# Tuning a nanobody against a YXWGXW repeat protein

The target is a YXWGXW repeat-containing protein from Acidobacteriaceae, possibly just one domain of it. The binder is a 122-residue nanobody.

Target sequence: MKKKWILTLAAAALLSTSAAFAQMVVRVAPPPPVVERRPIAPGPRYIWVDGYHRWVGQRYVWVPGRWTLPPRPGVMWVPGHWDARPGGWVWIPGHWR

Starting nanobody: QVQLVESGGGSVQPGESLRLSCQASGRISSLNGMAWYRQAPGKQRELVARIYSNGYTVYGDSAWGRFTISRDNTRNTVYLQMTSLNVEDTAVYYCNGYKIPNGAPEDIREYWGRGTQVTVSS

Structure prediction before any mutation:
């Protein structure tokens, strides 16, 4: 009884990990991040969000950093990044925490 | 989709003024902000000024004290008034608008104009 349950859980876990590997893999390495100077914040609730390179199908484009009003008080921005994987690069999205 | 068209660029001498205009095809009041960027030859694109939907403004170091961003929501137009121009202000000036749905910065939709040349020469 315990062994059948474990095999069922392992199969579900493998399906979950397979779905994660279906993310877009970009075969071209991202350029180095652009060094930006941040201007003075426009107000006390604004959070600086760093710029990043976005893949637009055939090339990377720089999305400039900017002061951003967060969706709720007291959160911090955790930046996204490009992660090296077998076969290329995957974007790991940023988030508020 | 919002299309942006810049105008008002040209050649001037140091100390003179120019006013750039950016006409939008859609309602600019629906955007989170609009901005002017510039790129000089051999340099990276840099922020000149941004105006947010709440009217707050931000200026890059190069614009401090000399340039003013403003907007007219009824005409769907954003302006950059440039004064006391110097040779280092020579660049292509780009209008930018953006929308950040649901406060998710990486879902940002950006709109860029083709740019207008400003040349300051003695």
């Amino acid at each position: 009884m315990k062994k059948k349950w474990i095999l069922t859980l392992a199969a579900a876990a493998l399906l979950s990990t397979s779905a994660a590997f279906a993310q877009m893999v970009v075969r071209v390495a991202p350029p180095p991040p652009v060094v930006e100077r941040r201007p003075i914040a426009p107000g006390p609730r604004y959070i600086w969000v760093d710029g990043y390179h976005r893949w637009v199908g055939q090339r990377y484009v720089w999305v400039p950093g900017r002061w951003t009003l967060p969706p709720r008080p007291g959160v911090m921005w955790v930046p996204g990044h490009w992660d090296a994987r077998p076969g290329g690069w995957v974007w790991i999205p940023g988030h508020w925490r | 989709q919002v299309q942006l068209v810049e105008s008002g660029g040209g050649s001037v001498q140091p100390g003179e003024s120019l006013r750039l205009s950016c006409q939008a095809s859609g309602r600019i009041s629906s955007l989170n902000g609009m901005a002017w960027y510039r790129q000089a030859p051999g340099k990276q694109r840099e922020l000149v000024a941004r105006i947010y939907s709440n009217g707050y403004t931000v200026y890059g170091d190069s614009a401090w004290g000399r340039f003013t961003i403003s907007r007219d929501n009824t005409r769907n137009t954003v302006y950059l008034q440039m004064t006391s121009l110097n040779v280092e202000d020579t660049a292509v000036y780009y209008c930018n608008g953006y929308k950040i749905p649901n406060g998710a910065p990486e879902d940002i939709r950006e709109y860029w104009g083709r740019g207008t040349q400003v040349t300051v020469s003695s």

The site combines tryptophan-rich strands, which also carry the positively charged R54 and R66, with loops holding prolines such as P39 and P42. The nanobody meets it mainly through CDR2 and CDR3. Numbering runs sequentially along each chain, rather than following an antibody scheme.

All structures and outcomes here come from computation, and none has been measured. Each step makes one swap in the running best and is compared with it.

## 1. Y98F

Y98F, in CDR3, is computed to be strongly unfavorable. The tyrosine rests against the target's R66, but with phenylalanine the nanobody has no reliable placement. Only a hydroxyl is removed, and the contacts don't explain so large an effect.

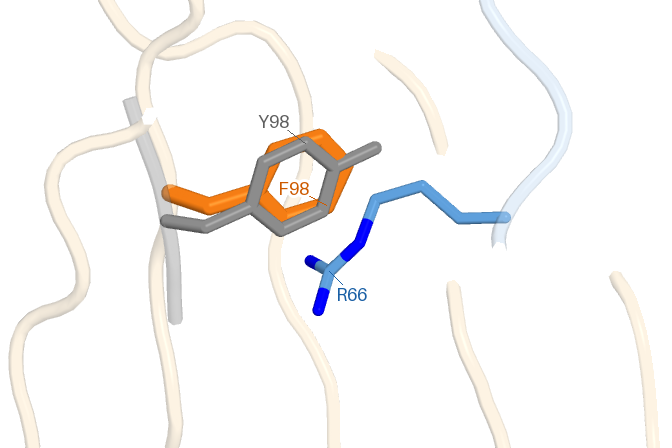
Y98F beside the target's R66, with the old side chain in gray, the new one in orange and target residues in blue. In every panel, a dashed line is a polar contact in that particular model; the text counts only contacts that most of the models share.

## 2. E110T

E110T brings a large predicted loss. This CDR3 glutamate forms a salt bridge with the target's R66. Threonine is shorter and neutral, so losing that charge pair probably explains why no convincing complex emerges.

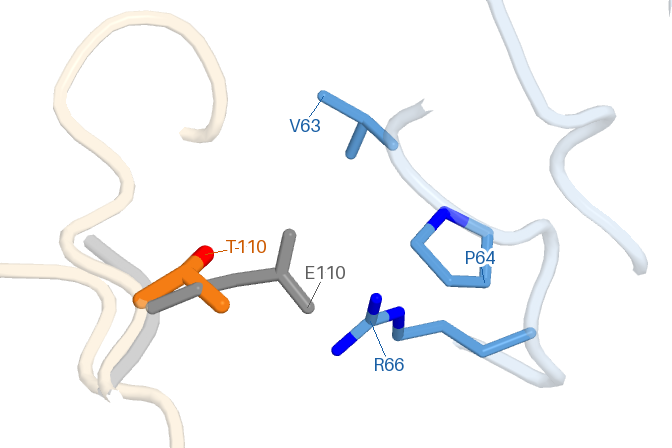
E110T overlaid on the earlier pose, near the target's V63, P64 and R66.

## 3. T57K

T57K is predicted to weaken binding. Neither side chain at this CDR2 position keeps steady contact with the target. Yet the pose shifts, and the binder's E106 loses its backbone hydrogen bond to the target's R54, suggesting an indirect cost.

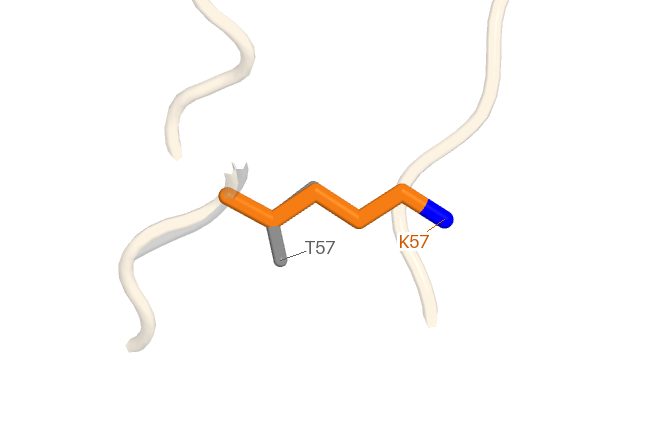
T57K, with the old binder overlaid on the new pose.

## 4. I100H

A large predicted loss follows I100H. The CDR3 isoleucine only grazes the target's T68, yet the histidine variant finds no dependable pose. Such light contact explains little, though isoleucine may help shape the loop.

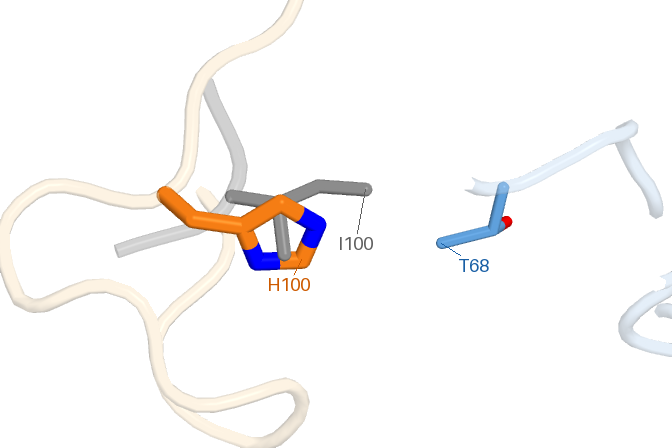
I100H overlaid on the earlier pose, near the target's T68.

## 5. E110K

E110K is computed to be highly unfavorable, leaving the binding mode uncertain. Lysine replaces the salt bridge to the target's R66 with a like charge. Neutral threonine also fared badly, so the missing acid may be explanation enough.

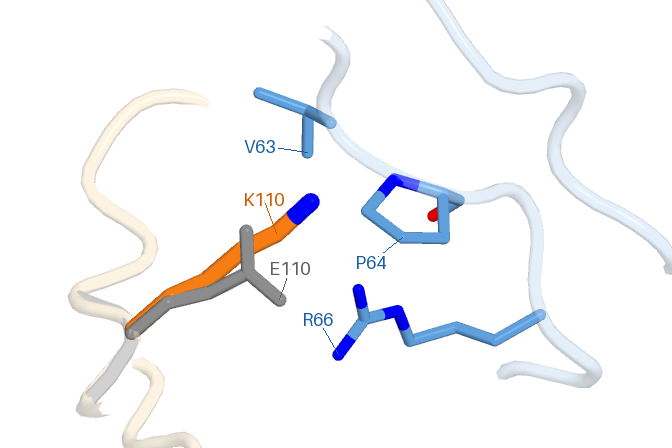
E110K overlaid on the earlier pose, near the target's V63, P64 and R66.

## 6. V58Y

V58Y is predicted to weaken binding sharply. The compact CDR2 valine sits against the target's P39, while the tyrosine variant has no settled position. A large ring may not fit beside that proline-rich loop.

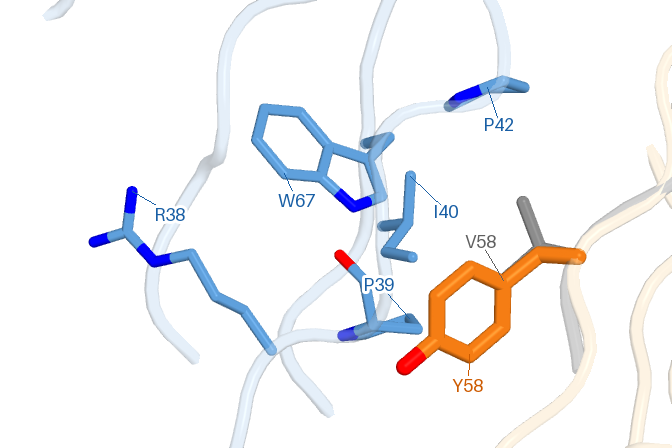
V58Y overlaid on the earlier pose, near the target's P39, P42 and W67.

## 7. G103F

For G103F, the result is a steep predicted loss. The backbone of this CDR3 glycine hydrogen-bonds to the target's W96. Phenylalanine yields no trustworthy pose, perhaps because the loop needs a backbone shape that glycine adopts more easily.

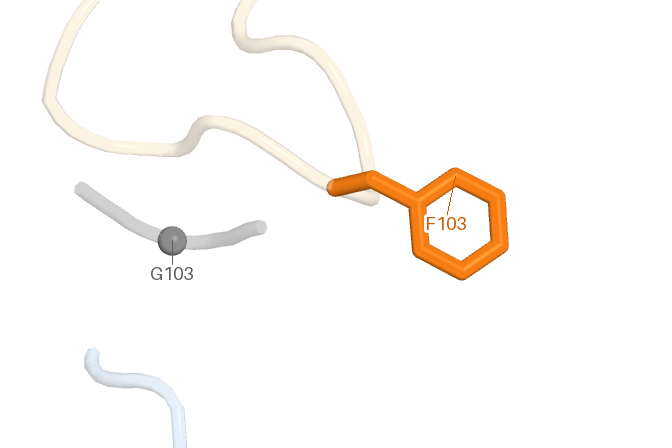
G103F overlaid on the earlier pose.

## 8. D107Q

D107Q is computed to be unfavorable. Neither residue at this CDR3 position touches the target consistently, but the nanobody adopts a different pose. The contacts offer no direct reason.

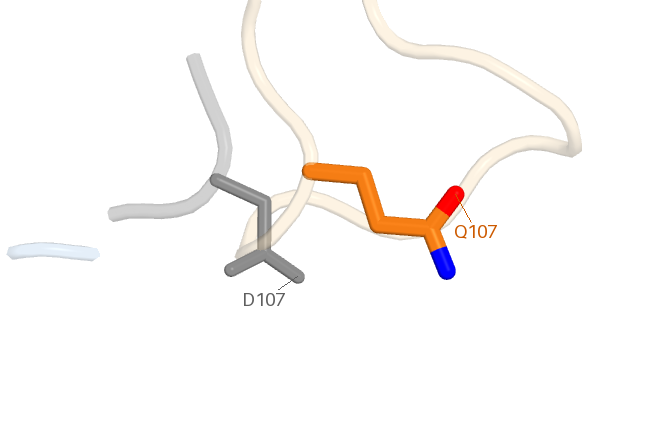
D107Q, with the old binder overlaid on the new pose.

## 9. Y52R

Y52R gives a major predicted loss. The binder's Y52, in CDR2, lies against the target's P42, a common pairing of aromatic and proline rings. Flexible, charged arginine probably matches that surface poorly, and no clear pose results.

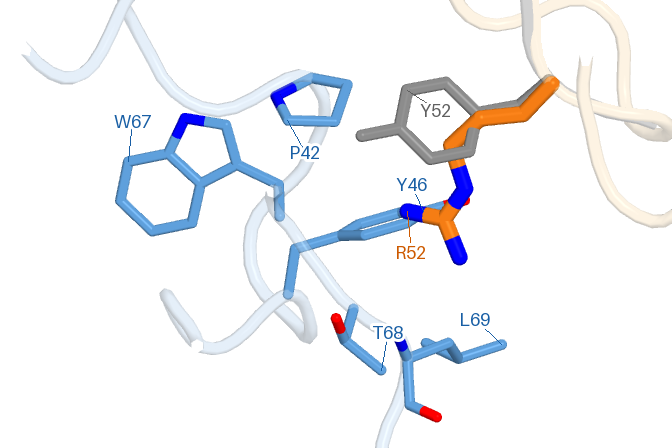
Y52R overlaid on the earlier pose, near the target's P42, Y46 and W67.

## 10. Y52W

Y52W is also predicted to weaken binding greatly, with the complex left unresolved. An aromatic ring alone is apparently not enough. The spot beside the target's P42 may call for tyrosine's particular size or its hydroxyl.

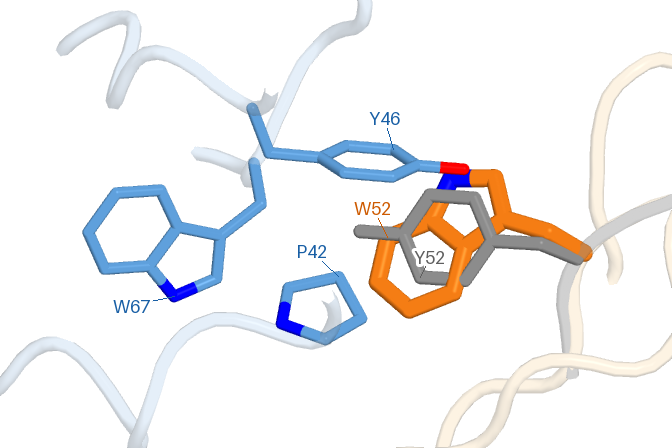
Y52W overlaid on the earlier pose, near the target's P42, Y46 and W67.

## 11. R50S

R50S produces a large predicted gain. The CDR2 arginine puts a positive charge close to the target's R66, whereas serine makes no steady target contact. The benefit most likely comes from relieving repulsion, and perhaps crowding. This swap joins the running best.

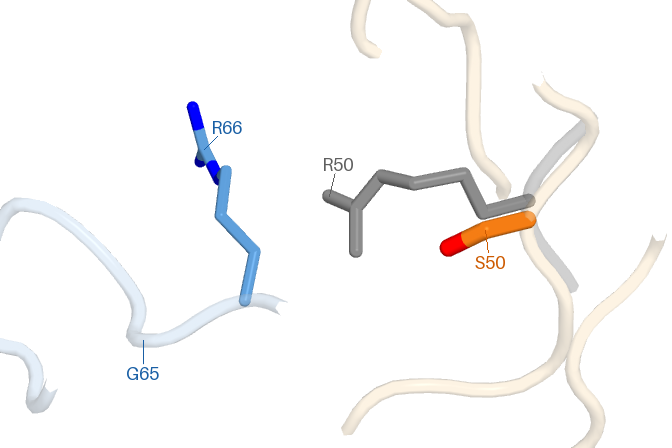
R50S near the target's G65 and R66.

## 12. Y98F

Now made alongside S50, Y98F leaves predicted binding essentially unchanged. Phenylalanine rests against the target's R66 just as tyrosine does, although the binder's Y52 loses touch with the target's P42. The hydroxyl looks dispensable here, so the loss in step 1 may reflect a more fragile starting interface. The running best keeps tyrosine.

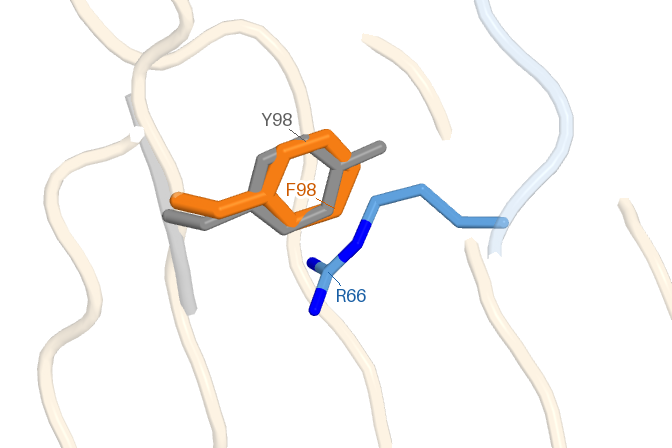
Y98F beside the target's R66.

## 13. I108E

I108E is computed to be very unfavorable. In the running best, this CDR3 isoleucine leans on the target's R66 and makes a backbone hydrogen bond to its R54. Despite those nearby positive charges, glutamate gives no credible pose, suggesting that nonpolar fit matters more here.

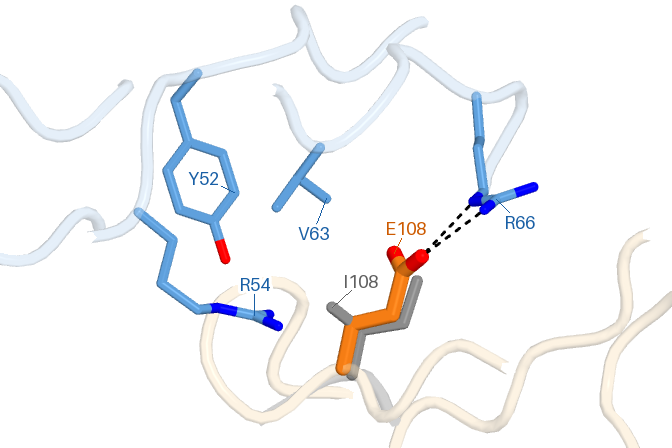
I108E among the target's Y52, R54, V63 and R66.

## 14. I108M

With I108M comes another heavy predicted loss and no firm placement. Methionine is nonpolar, but unbranched and more flexible. Isoleucine's shape may be what supports both the contact with the target's R66 and the backbone bond to its R54.

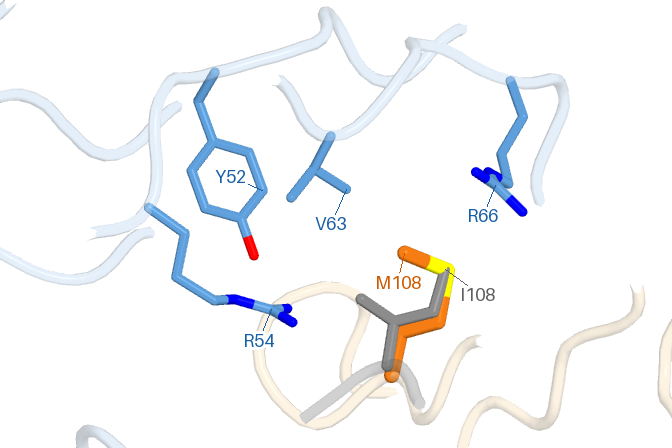
I108M among the target's Y52, R54, V63 and R66.

## 15. I100K

I100K is predicted to weaken binding severely, and its pose is uncertain. Isoleucine here just brushes the target's R66 and T68. Lysine could repel R66, but histidine was also costly, so losing isoleucine's support of the loop may be the shared cause.

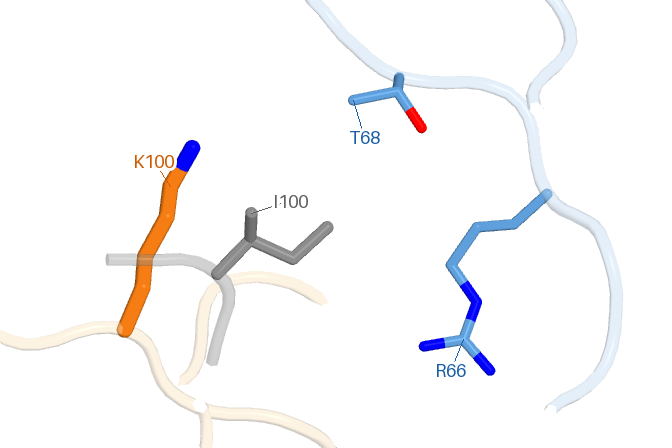
I100K overlaid on the earlier pose, near the target's R66 and T68.

## 16. Y56H

Y56H delivers a predicted gain. In the running best, this CDR2 tyrosine lies against the target's P42 and Y46. Histidine preserves that packing and adds a hydrogen bond to Y46, the likely source of the benefit. The swap is carried forward with R50S.

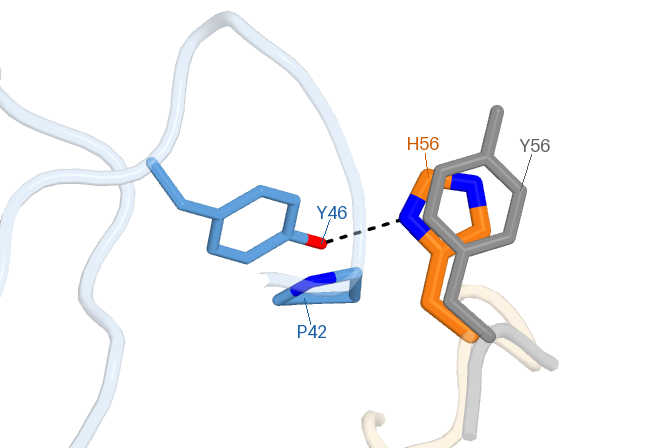
Y56H beside the target's P42 and Y46.

## 17. E110A

E110A is computed to be unfavorable. The salt bridge to the target's R66 disappears, and alanine makes no lasting contact in its place. The drop is milder than for threonine or lysine, but those were made in the starting design, so the sizes aren't directly comparable.

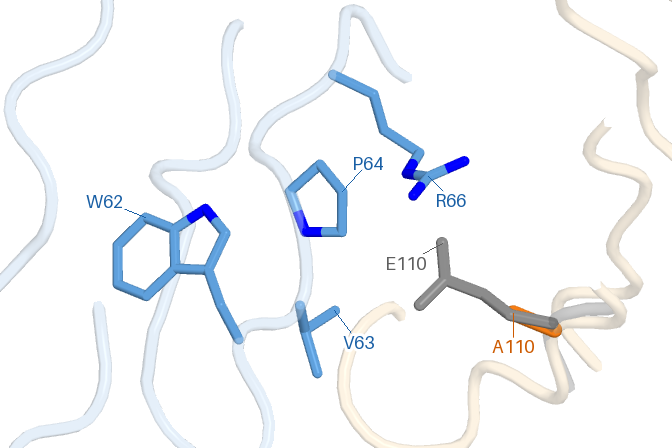
E110A near the target's W62, V63, P64 and R66.

## 18. I108V

I108V registers a predicted loss. Valine keeps the backbone hydrogen bond to the target's R54 but no longer packs against R66. The binder's E106 gains a backbone hydrogen bond to the target's Y52, apparently without making up the difference. Valine seems to have suitable branching but too little reach.

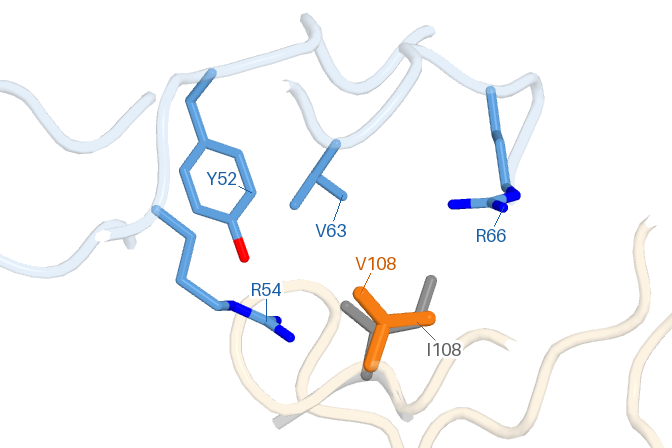
I108V among the target's Y52, R54, V63 and R66.

## What this target wants

The best design overall carries R50S and Y56H. It has a confidently modelled interface and is predicted to bind far more strongly than the start.

Final nanobody: QVQLVESGGGSVQPGESLRLSCQASGRISSLNGMAWYRQAPGKQRELVASIYSNGHTVYGDSAWGRFTISRDNTRNTVYLQMTSLNVEDTAVYYCNGYKIPNGAPEDIREYWGRGTQVTVSS

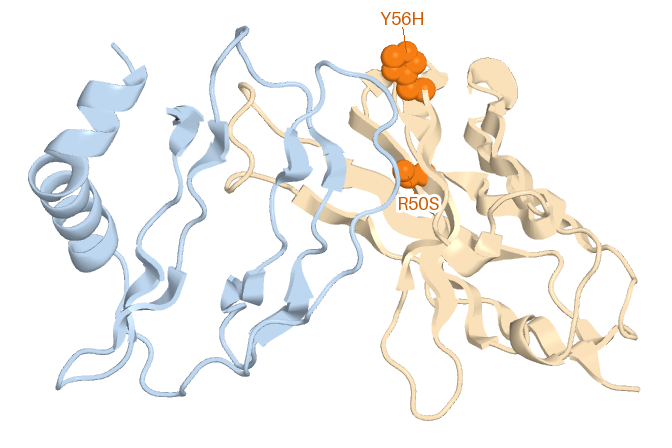
The final complex, with the target in pale blue, the binder in pale orange and the changed side chains as orange spheres.

Around the target's R66, the predictions favor a glutamate at binder position 110, an aromatic ring at 98, isoleucine at 108 and a small neutral residue at 50.

Along the target's P39, P42, Y46 and W67, they favor closely fitted CDR2 side chains: tyrosine at 52, a hydrogen-bonding histidine at 56 and compact valine at 58.

At the target's tryptophan cluster, they favor keeping the binder's G103, whose backbone bonds to W96. The binder's P105 nestles against V49, W77 and W96, while its E106 hydrogen-bonds to R54, W91 and G94. In the framework, Y37 and W112 touch the target's P64, and D61 forms a salt bridge with its R37. Apart from G103, these residues were never swapped, so their importance is inferred from the modelled contacts.

The predictions argue against positive charge near the target's R66, removing its acidic partner, and extra bulk at binder positions 52, 58 or 103. They also favor leaving the binder's T57, I100 and D107 alone, even though these residues make little or no contact with the target.